The target was the CRISPR-associated protein Cas6, with this sequence: MTYYELIVTARLTQDMPYFTSQSIIANNINRTMLLNPKLKELHGRQGYKNYVFCNFYPMEKEKVYRKDHVYLFNLRSPNRNFLLQMKSLLPKASRDFHVLATELRTYSNLFISEISNITPAICTIDDRYWVKEDGIDLLMERIHTNVVKKTKDYNPSFEEPKENFIQYIEQINRKPIQVKYKSTTLIGNRFKIGVKTDEVSQYLANMILATGLLEKNTIGSGYCFFHK

The starting design was a minibinder of 88 residues: MKRDITLNEEEILETFERAVKSKDKSEQLQTLLIILFILAEAKKRQKSTKEFEKLVKKLEKYLKKLIPDERVYERAYREARRRLRRPR

Modelled complex:
């Protein structure tokens, strides 16, 4: 399984609080997608869009990204053409930052012992969001079914595994994490997820790195790092 | 791992010029070192152009003015590099 990462280096046009980072980056990605007919179609369709991004880094002590300072963010996808188009168009469409540089990286068949999400991961249950009291077994099933659905949507020949890919899971956050996006507040959490060593489980873990953990990946939720 | 780095040279130059005009020398140094890291990464992957080499020389010359002491420069460089590490 191969996925790509676009590393964007940007100078901000104004100060922005840390909690607005997901909204700002999402808005500028969306604006960029409107510049190309195929990207505009992807933006407007229902279903998985198969990308995720992290917040601006490095973090400042005052929890404010500062005007005219330089920061980076990473955009991942298994879709190379999507990232190449974003690489070309984002410098032209962005309004909240000036793009200084973009770097495209390729990752193939990474061996993954553990994944952890950096941005909160969001799981919806009917009209609300999963929290610890809803039980870890339900969450493990939702993580597995979510990535299997993403994988089958992206690769229709993918054969669904009979067993869950997760070896072990631990919730890191003590209290639910608020995710503010426009006028909406969502609830997310952070997890450590041990990955089974078989080929199918490894494929699914690479897909999570590429597309994000659980839901709302197009607003940056579920961006992960891994350990070997 | 192969890398594909694209530089937006007009924006880099504008960012350099704004940093030079800044009254906060710590801010100047951080911005200029980040630009240097980007240019260094691009040099590893791409053939240099005349314009690229001029920009690198201009940046290096200015950084030496800000921090002529090599030990202080090395410390600032390491701190800036640490702050640029991607979360893993």
């Amino acid at each position: 399984m191969t996925y790509y990462e676009l590393i964007v280096t940007a100078r901000l046009t104004q100060d922005m609080p840390y909690f607005t980072s997901q909204s700002i980056i999402a808005n500028n990605i969306n604006r960029t997608m409107l510049l190309n007919p195929k990207l505009k179609e992807l933006h407007g369709r229902q279903g998985y869009k198969n990308y995720v991004f992290c917040n601006f880094y490095p973090m400042e002590k005052e929890k404010v990204y500062r005007k005219d300072h330089v920061y980076l963010f990473n955009l991942r996808s298994p879709n190379r053409n999507f990232l190449l188009q974003m690489k070309s168009l984002l410098p032209k469409a962005s309004r909240d930052f000036h793009v200084l540089a973009t770097e495209l990286r390729t990752y193939s068949n990474l061996f993954i012992s553990e994944i952890s999400n950096i941005t909160p991961a969001i799981c919806t249950i009917d009209d609300r969001y999963w929290v610890k009291e809803d039980g870890i077994d339900l969450l493990m099933e939702r993580i597995h079914t979510n990535v299997v659905k993403k994988t089958k949507d992206y690769n229709p020949s993918f054969e669904e595994p009979k067993e869950n890919f997760i070896q072990y899971i631990e919730q890191i956050n003590r209290k639910p994490i608020q995710v503010k996006y426009k006028s909406t507040t969502l609830i997310g959490n952070r997890f450590k997820i041990g990955v089974k060593t078989d080929e199918v489980s490894q494929y699914l873990a690479n897909m999570i790195l590429a597309t994000g953990l659980l839901e709302k990946n197009t607003i940056g939720s579920g961006y992960c790092f891994f350990h070997k | 791992m192969k890398r594909d780095i694209t530089l937006n040279e007009e924006e880099i130059l504008e960012t350099f010029e704004r940093a030079v005009k800044s009254k906060d020398k710590s801010e100047q140094l951080q911005t200029l070192l980040i630009i240097l890291f980007i240019l260094a990464e691009a040099k590893k992957r791409q053939k240099s152009t005349k314009e690229f080499e001029k920009l690198v020389k201009k940046l290096e010359k200015y950084l030496k003015k800000l921090i002529p002491d090599e030990r202080v420069y090395e410390r600032a460089y390491r701190e800036a590099r640490r702050r640029l590490r991607r979360p893993r």

The site lay mainly on the target's strands. The binder's first strand ran alongside target L100 to L104, while its first helix faced target R11, H98 and L100. Its second helix met target T9, H69 and V70, and its tail reached target Y57 and I118. All structures were computed, and every effect on binding is a judgement drawn from modelled interfaces, not a measurement. Each mutant was made from the running best, initially the starting design, and compared with it.

## Mutant 1: I5A and E11D

With I5A and E11D, the binder was predicted to bind far more weakly. In the binder's strand, A5 kept the contact that I5 had made with target E103. In the first helix, E11 had formed a salt bridge with target R11, hydrogen-bonded to H98 and lain against H98 and L100, whereas D11 only grazed target V99 and L100. The shorter aspartate probably could not span the gap, although I5A may also have contributed.

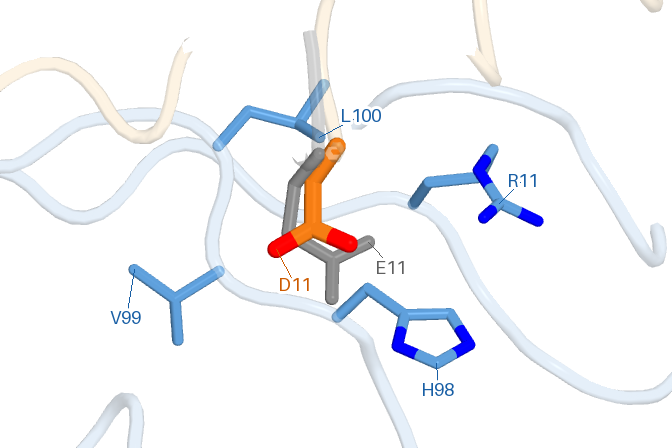
E11D beside target R11, H98, V99 and L100, with the old side chain gray, the new one orange and target residues blue. These views use one predicted model apiece and draw its polar contacts as dashes; the discussion ignores those that don't recur across predictions.

## Mutant 2: P87V

P87V left predicted affinity about the same. The tail proline had rested against target Y57 and I118, and valine retained only Y57. Binder R88 also came near the like charge of target R105, but these shifts had little apparent consequence.

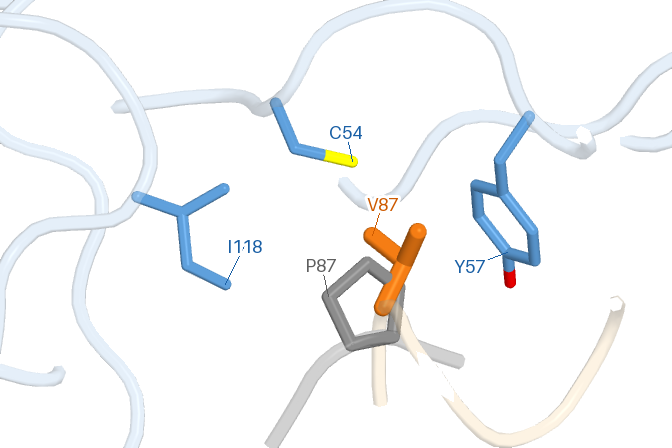
P87V with target C54, Y57 and I118.

## Mutant 3: K2N

The K2N mutant came out level in the prediction. Near the binder's N terminus, K2 had only brushed target L104 and R105, while N2 lay against target L84. Neither side chain appeared to offer an advantage in this loop.

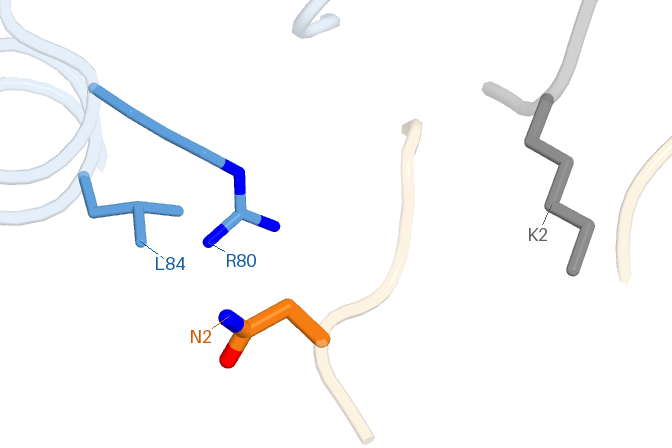
K2N near target R80 and L84, with the old binder laid onto the new pose.

## Mutant 4: R83M

R83M made no clear difference to predicted binding. Arginine in the binder's fourth helix had skimmed target P58 and M59, and methionine settled against P58, a reasonable partner for a nonpolar chain. Binder N8, I38 and L84 also gained contacts with target V99, A101 and L72, respectively, yet the added packing brought no evident benefit.

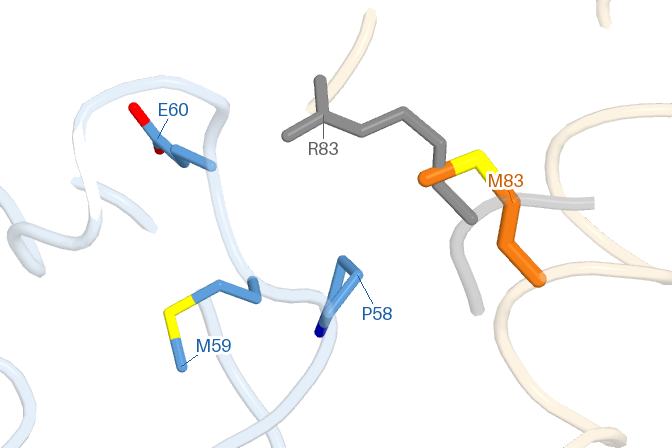
R83M with target P58, M59 and E60.

## Mutant 5: E11V

E11V produced a better predicted binder. Valine gave up the glutamate's salt bridge to target R11 and hydrogen bond to H98, but fitted against target H98, V99 and L100. Binder I38 also reached target L100. A compact hydrophobic side chain probably suited this patch because it covered nonpolar surface without the cost of stripping water from a charge. This mutant became the running best.

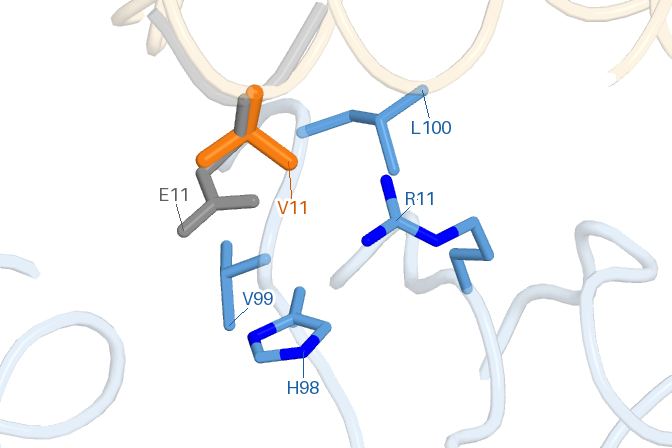
E11V with target R11, H98, V99 and L100.

## Mutant 6: V11A and I12H

Combining V11A with I12H put the design far behind in the prediction. Alanine lost the valine's contact with target H98 and scarcely reached V99 and L100. Next to it in the first helix, H12 stayed against target L100, as I12 had, and added a hydrogen bond to its backbone. Binder I38 lost L100 and binder R18 lost its packing against target R11, while a new salt bridge joined binder R83 to target E60. Thinner hydrophobic cover around L100 was a plausible cause, but the two mutations could not be separated.

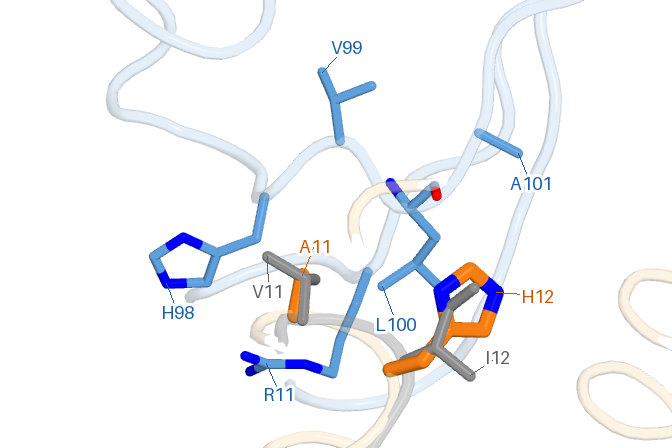
V11A and I12H with target R11, H98, V99, L100 and A101.

## Mutant 7: L7Q

Predicted affinity was much lower with L7Q. Both leucine and glutamine at this strand position made only glancing contact with target L100 and A101, so direct contacts explained little. Binder N8, however, lost a hydrogen bond to the backbone of target V99. Leucine may have helped seat the strand against the rest of the binder, a role for which polar glutamine is less suited.

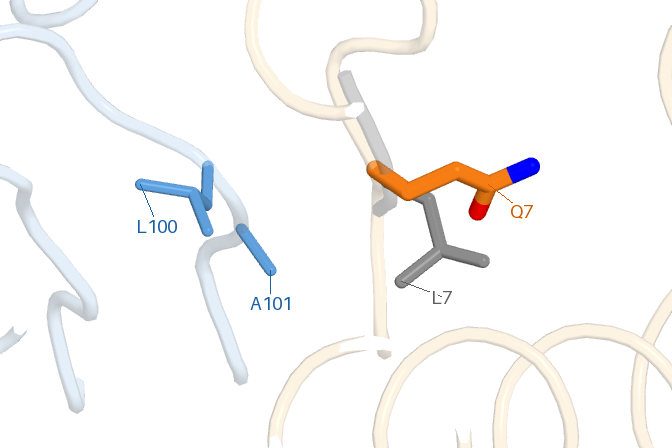
L7Q near target L100 and A101.

## Mutant 8: R18I and L84Y

The mutant carrying R18I and L84Y was predicted to bind more tightly. In the first helix, R18 had formed a salt bridge with target D68 but also sat close to the positive charge of target R11. Isoleucine lay against both without carrying a charge. In the fourth helix, Y84 kept the leucine's contact with target P58, extended to L72 and hydrogen-bonded to the backbone of V70. Relief of repulsion, the longer reach of tyrosine, or both could have accounted for the gain. The pair was carried into the new running best.

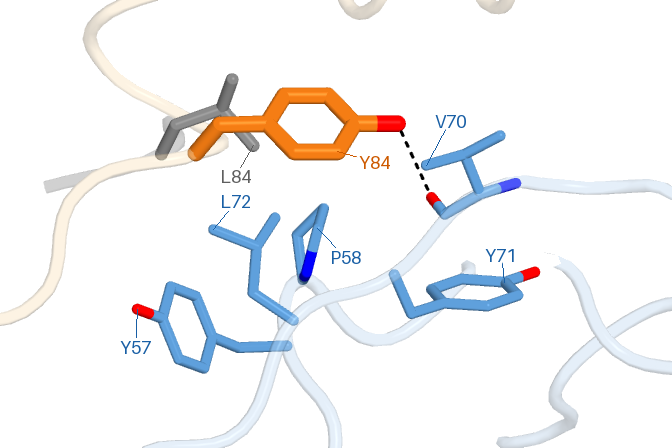
L84Y with target Y57, P58, V70, Y71 and L72.

## Mutant 9: I12V and I34M

Together, I12V and I34M left predicted binding essentially unchanged. V12 preserved the contact with target L100. In the second helix, I34 had touched target V70, and the longer methionine reached T9 and L72 as well. Binder D4 and E27 gained salt bridges to target K87 and R66, respectively, while binder N8 lost its packing against L100. These hydrophobic exchanges seemed tolerated, though opposing effects could have cancelled.

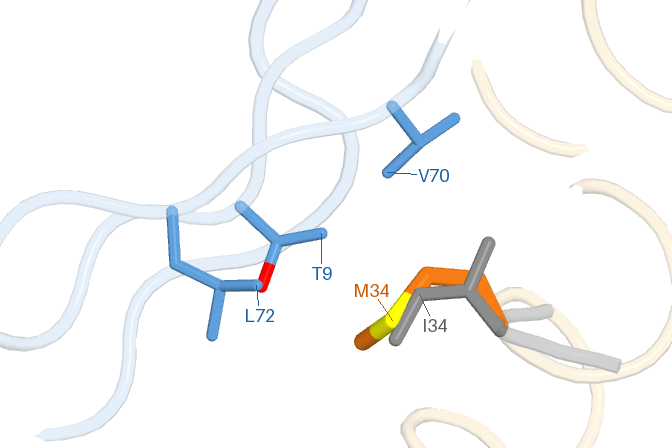
I34M with target T9, V70 and L72.

## Mutant 10: T15W

T15W gave a far poorer predicted binder. Threonine in the first helix had hydrogen-bonded to target R11 and nestled against R11 and L100. Tryptophan touched both and reached target V70, but the hydrogen bond disappeared. Binder E14 lost its salt bridge to R11, binder I18 lost its contact with R11, and binder V11 lost target V99. The bulky ring probably disturbed the fit of this helix, outweighing new contacts made by binder M1, Y84 and R86.

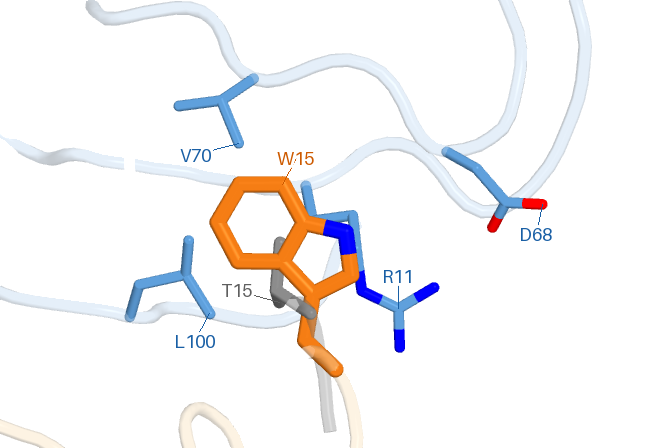
T15W with target R11, D68, V70 and L100.

## Mutant 11: R45Q and R88F

With R45Q and R88F, the design came out ahead in the prediction. In the second helix, R45 had made no stable target contact, and Q45 only grazed target E103. The terminal R88 had lain against target Y107 and F226, pairing its backbone with that of F226, whereas F88 rested on target I118. Binder P87 took over contacts with target C54 and Y57 from binder R86, and binder I38 lost target T9. An aromatic ring on hydrophobic I118 may have seated the tail better, but neither mutation was tested alone. Both passed into the running best.

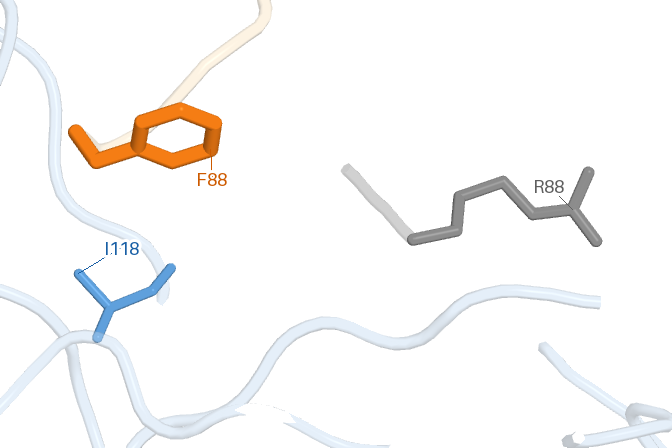
R88F beside target I118, with the old binder laid onto the new pose.

## Mutant 12: T31A

T31A was predicted to bind about as well as the running best. Threonine and alanine at this second-helix position both made only faint contact with target V70, suggesting that the hydroxyl contributed little. Binder Q30 gained a hydrogen bond to the V70 backbone and binder I38 regained target T9, without a discernible benefit.

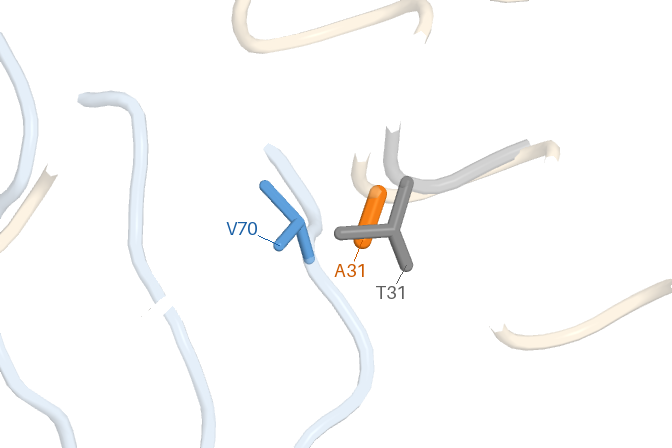
T31A near target V70.

## Mutant 13: T6Q and E27T

Predicted affinity held steady with T6Q and E27T. In the strand, Q6 lost the threonine's hydrogen bond to target K87 but kept the backbone pairing with target T102. Binder D4 formed a salt bridge with K87, possibly compensating. In the second helix, T27 both touched and hydrogen-bonded to target H69, as E27 had, so that contact did not seem to require a charge.

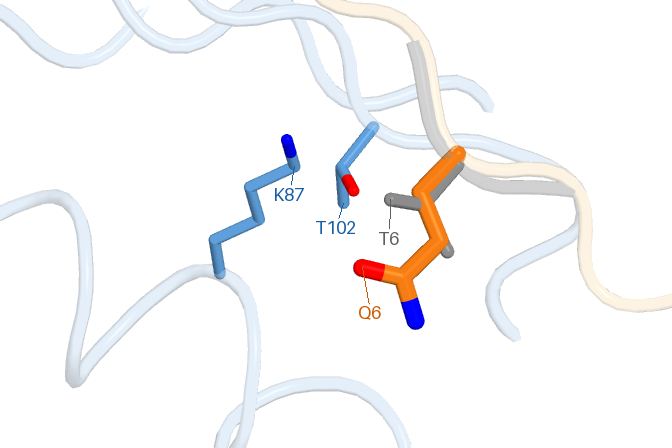
T6Q with target K87 and T102.

## Mutant 14: R3G and E14M

The R3G and E14M mutant was neither a better nor a poorer predicted binder. Glycine gave up the strand arginine's packing against target E103 and R105, but also removed a positive charge near R105. In the first helix, M14 merely brushed target R11, with which E14 had formed a salt bridge. Binder T31, I38 and E41 gained contacts with target V70, T9 and E103, respectively. Gains and losses may have balanced.

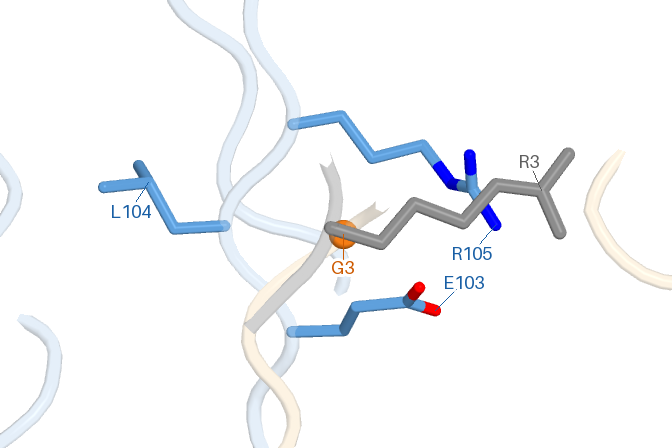
R3G with target E103, L104 and R105.

## Mutant 15: D4Q

D4Q had no appreciable effect on predicted affinity. Glutamine preserved the aspartate's backbone hydrogen bond with target L104, and binder I38 regained target T9. Strand pairing uses main-chain atoms, which probably explained why the side chain could change.

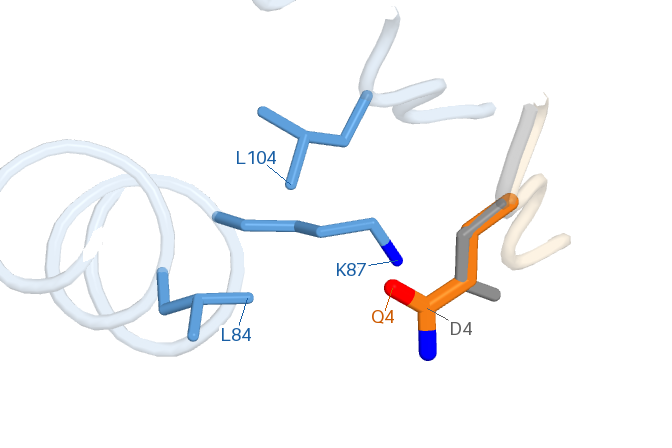
D4Q with target L84, K87 and L104.

## Mutant 16: Q45N and R86T

The design bearing Q45N and R86T was predicted to bind worse. Shortening the second-helix glutamine removed its faint contact with target E103, while T86 in the tail skimmed target Y57 much as R86 had. Binder R3 lost its packing against target R105, but binder D4 gained a salt bridge to target K87 and binder I38 touched target T9. These small shifts did not clearly explain the decline or single out either mutation.

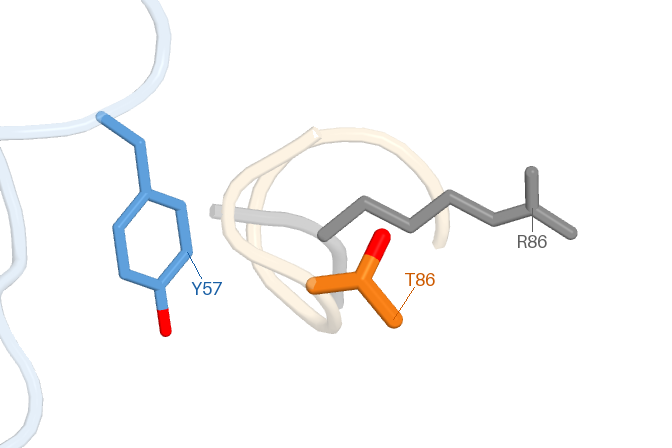
R86T near target Y57.

## The final design

The best design overall was mutant 11, which carried E11V, R18I, R45Q, L84Y and R88F. It was predicted to bind far more tightly than the starting design, and its interface was modelled with confidence.

Its sequence was: MKRDITLNEEVILETFEIAVKSKDKSEQLQTLLIILFILAEAKKQQKSTKEFEKLVKKLEKYLKKLIPDERVYERAYREARRRYRRPF

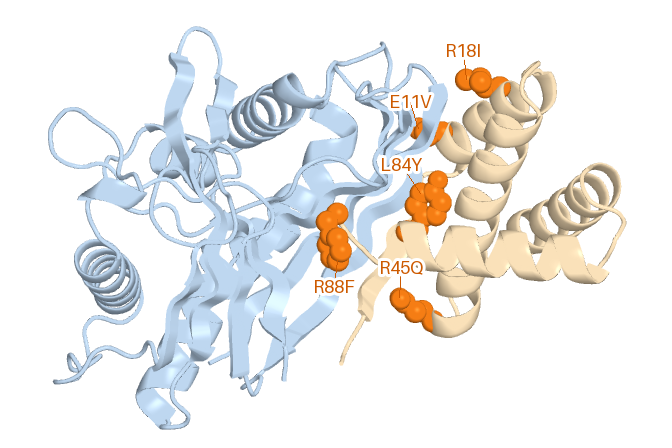
The final complex, with the target pale blue, the binder pale orange and side chains that differ from the start shown as orange spheres.

The predictions favored a binder strand paired with the target backbone at L100, T102, L104 and T106, through binder positions 8, 6, 4 and 2. Side chains at 2, 4 and 6 tolerated the polar replacements tried, whereas position 7 favored leucine over glutamine. In the first helix, the preferred arrangement was valine at 11 against target H98, V99 and L100, a branched hydrophobic residue at 12, and a small hydrogen-bonding threonine at 15 facing target R11. In the second helix, hydrophobic residues at 34 and 38 covered target V70, L100 and A101, and a polar residue at 27 met H69.

With less certainty, because they arrived in pairs, the predictions favored uncharged isoleucine at binder position 18 beside target R11, glutamine at 45, tyrosine at 84 against target P58 and L72, and phenylalanine at 88 on target I118. They argued against tryptophan at 15 and glutamine at 7 and, more tentatively, against aspartate or alanine at 11, histidine at 12, and the combination of N45 with T86. Additional contacts alone often left predicted binding unchanged, and the clearest preference was for a close hydrophobic fit around target L100.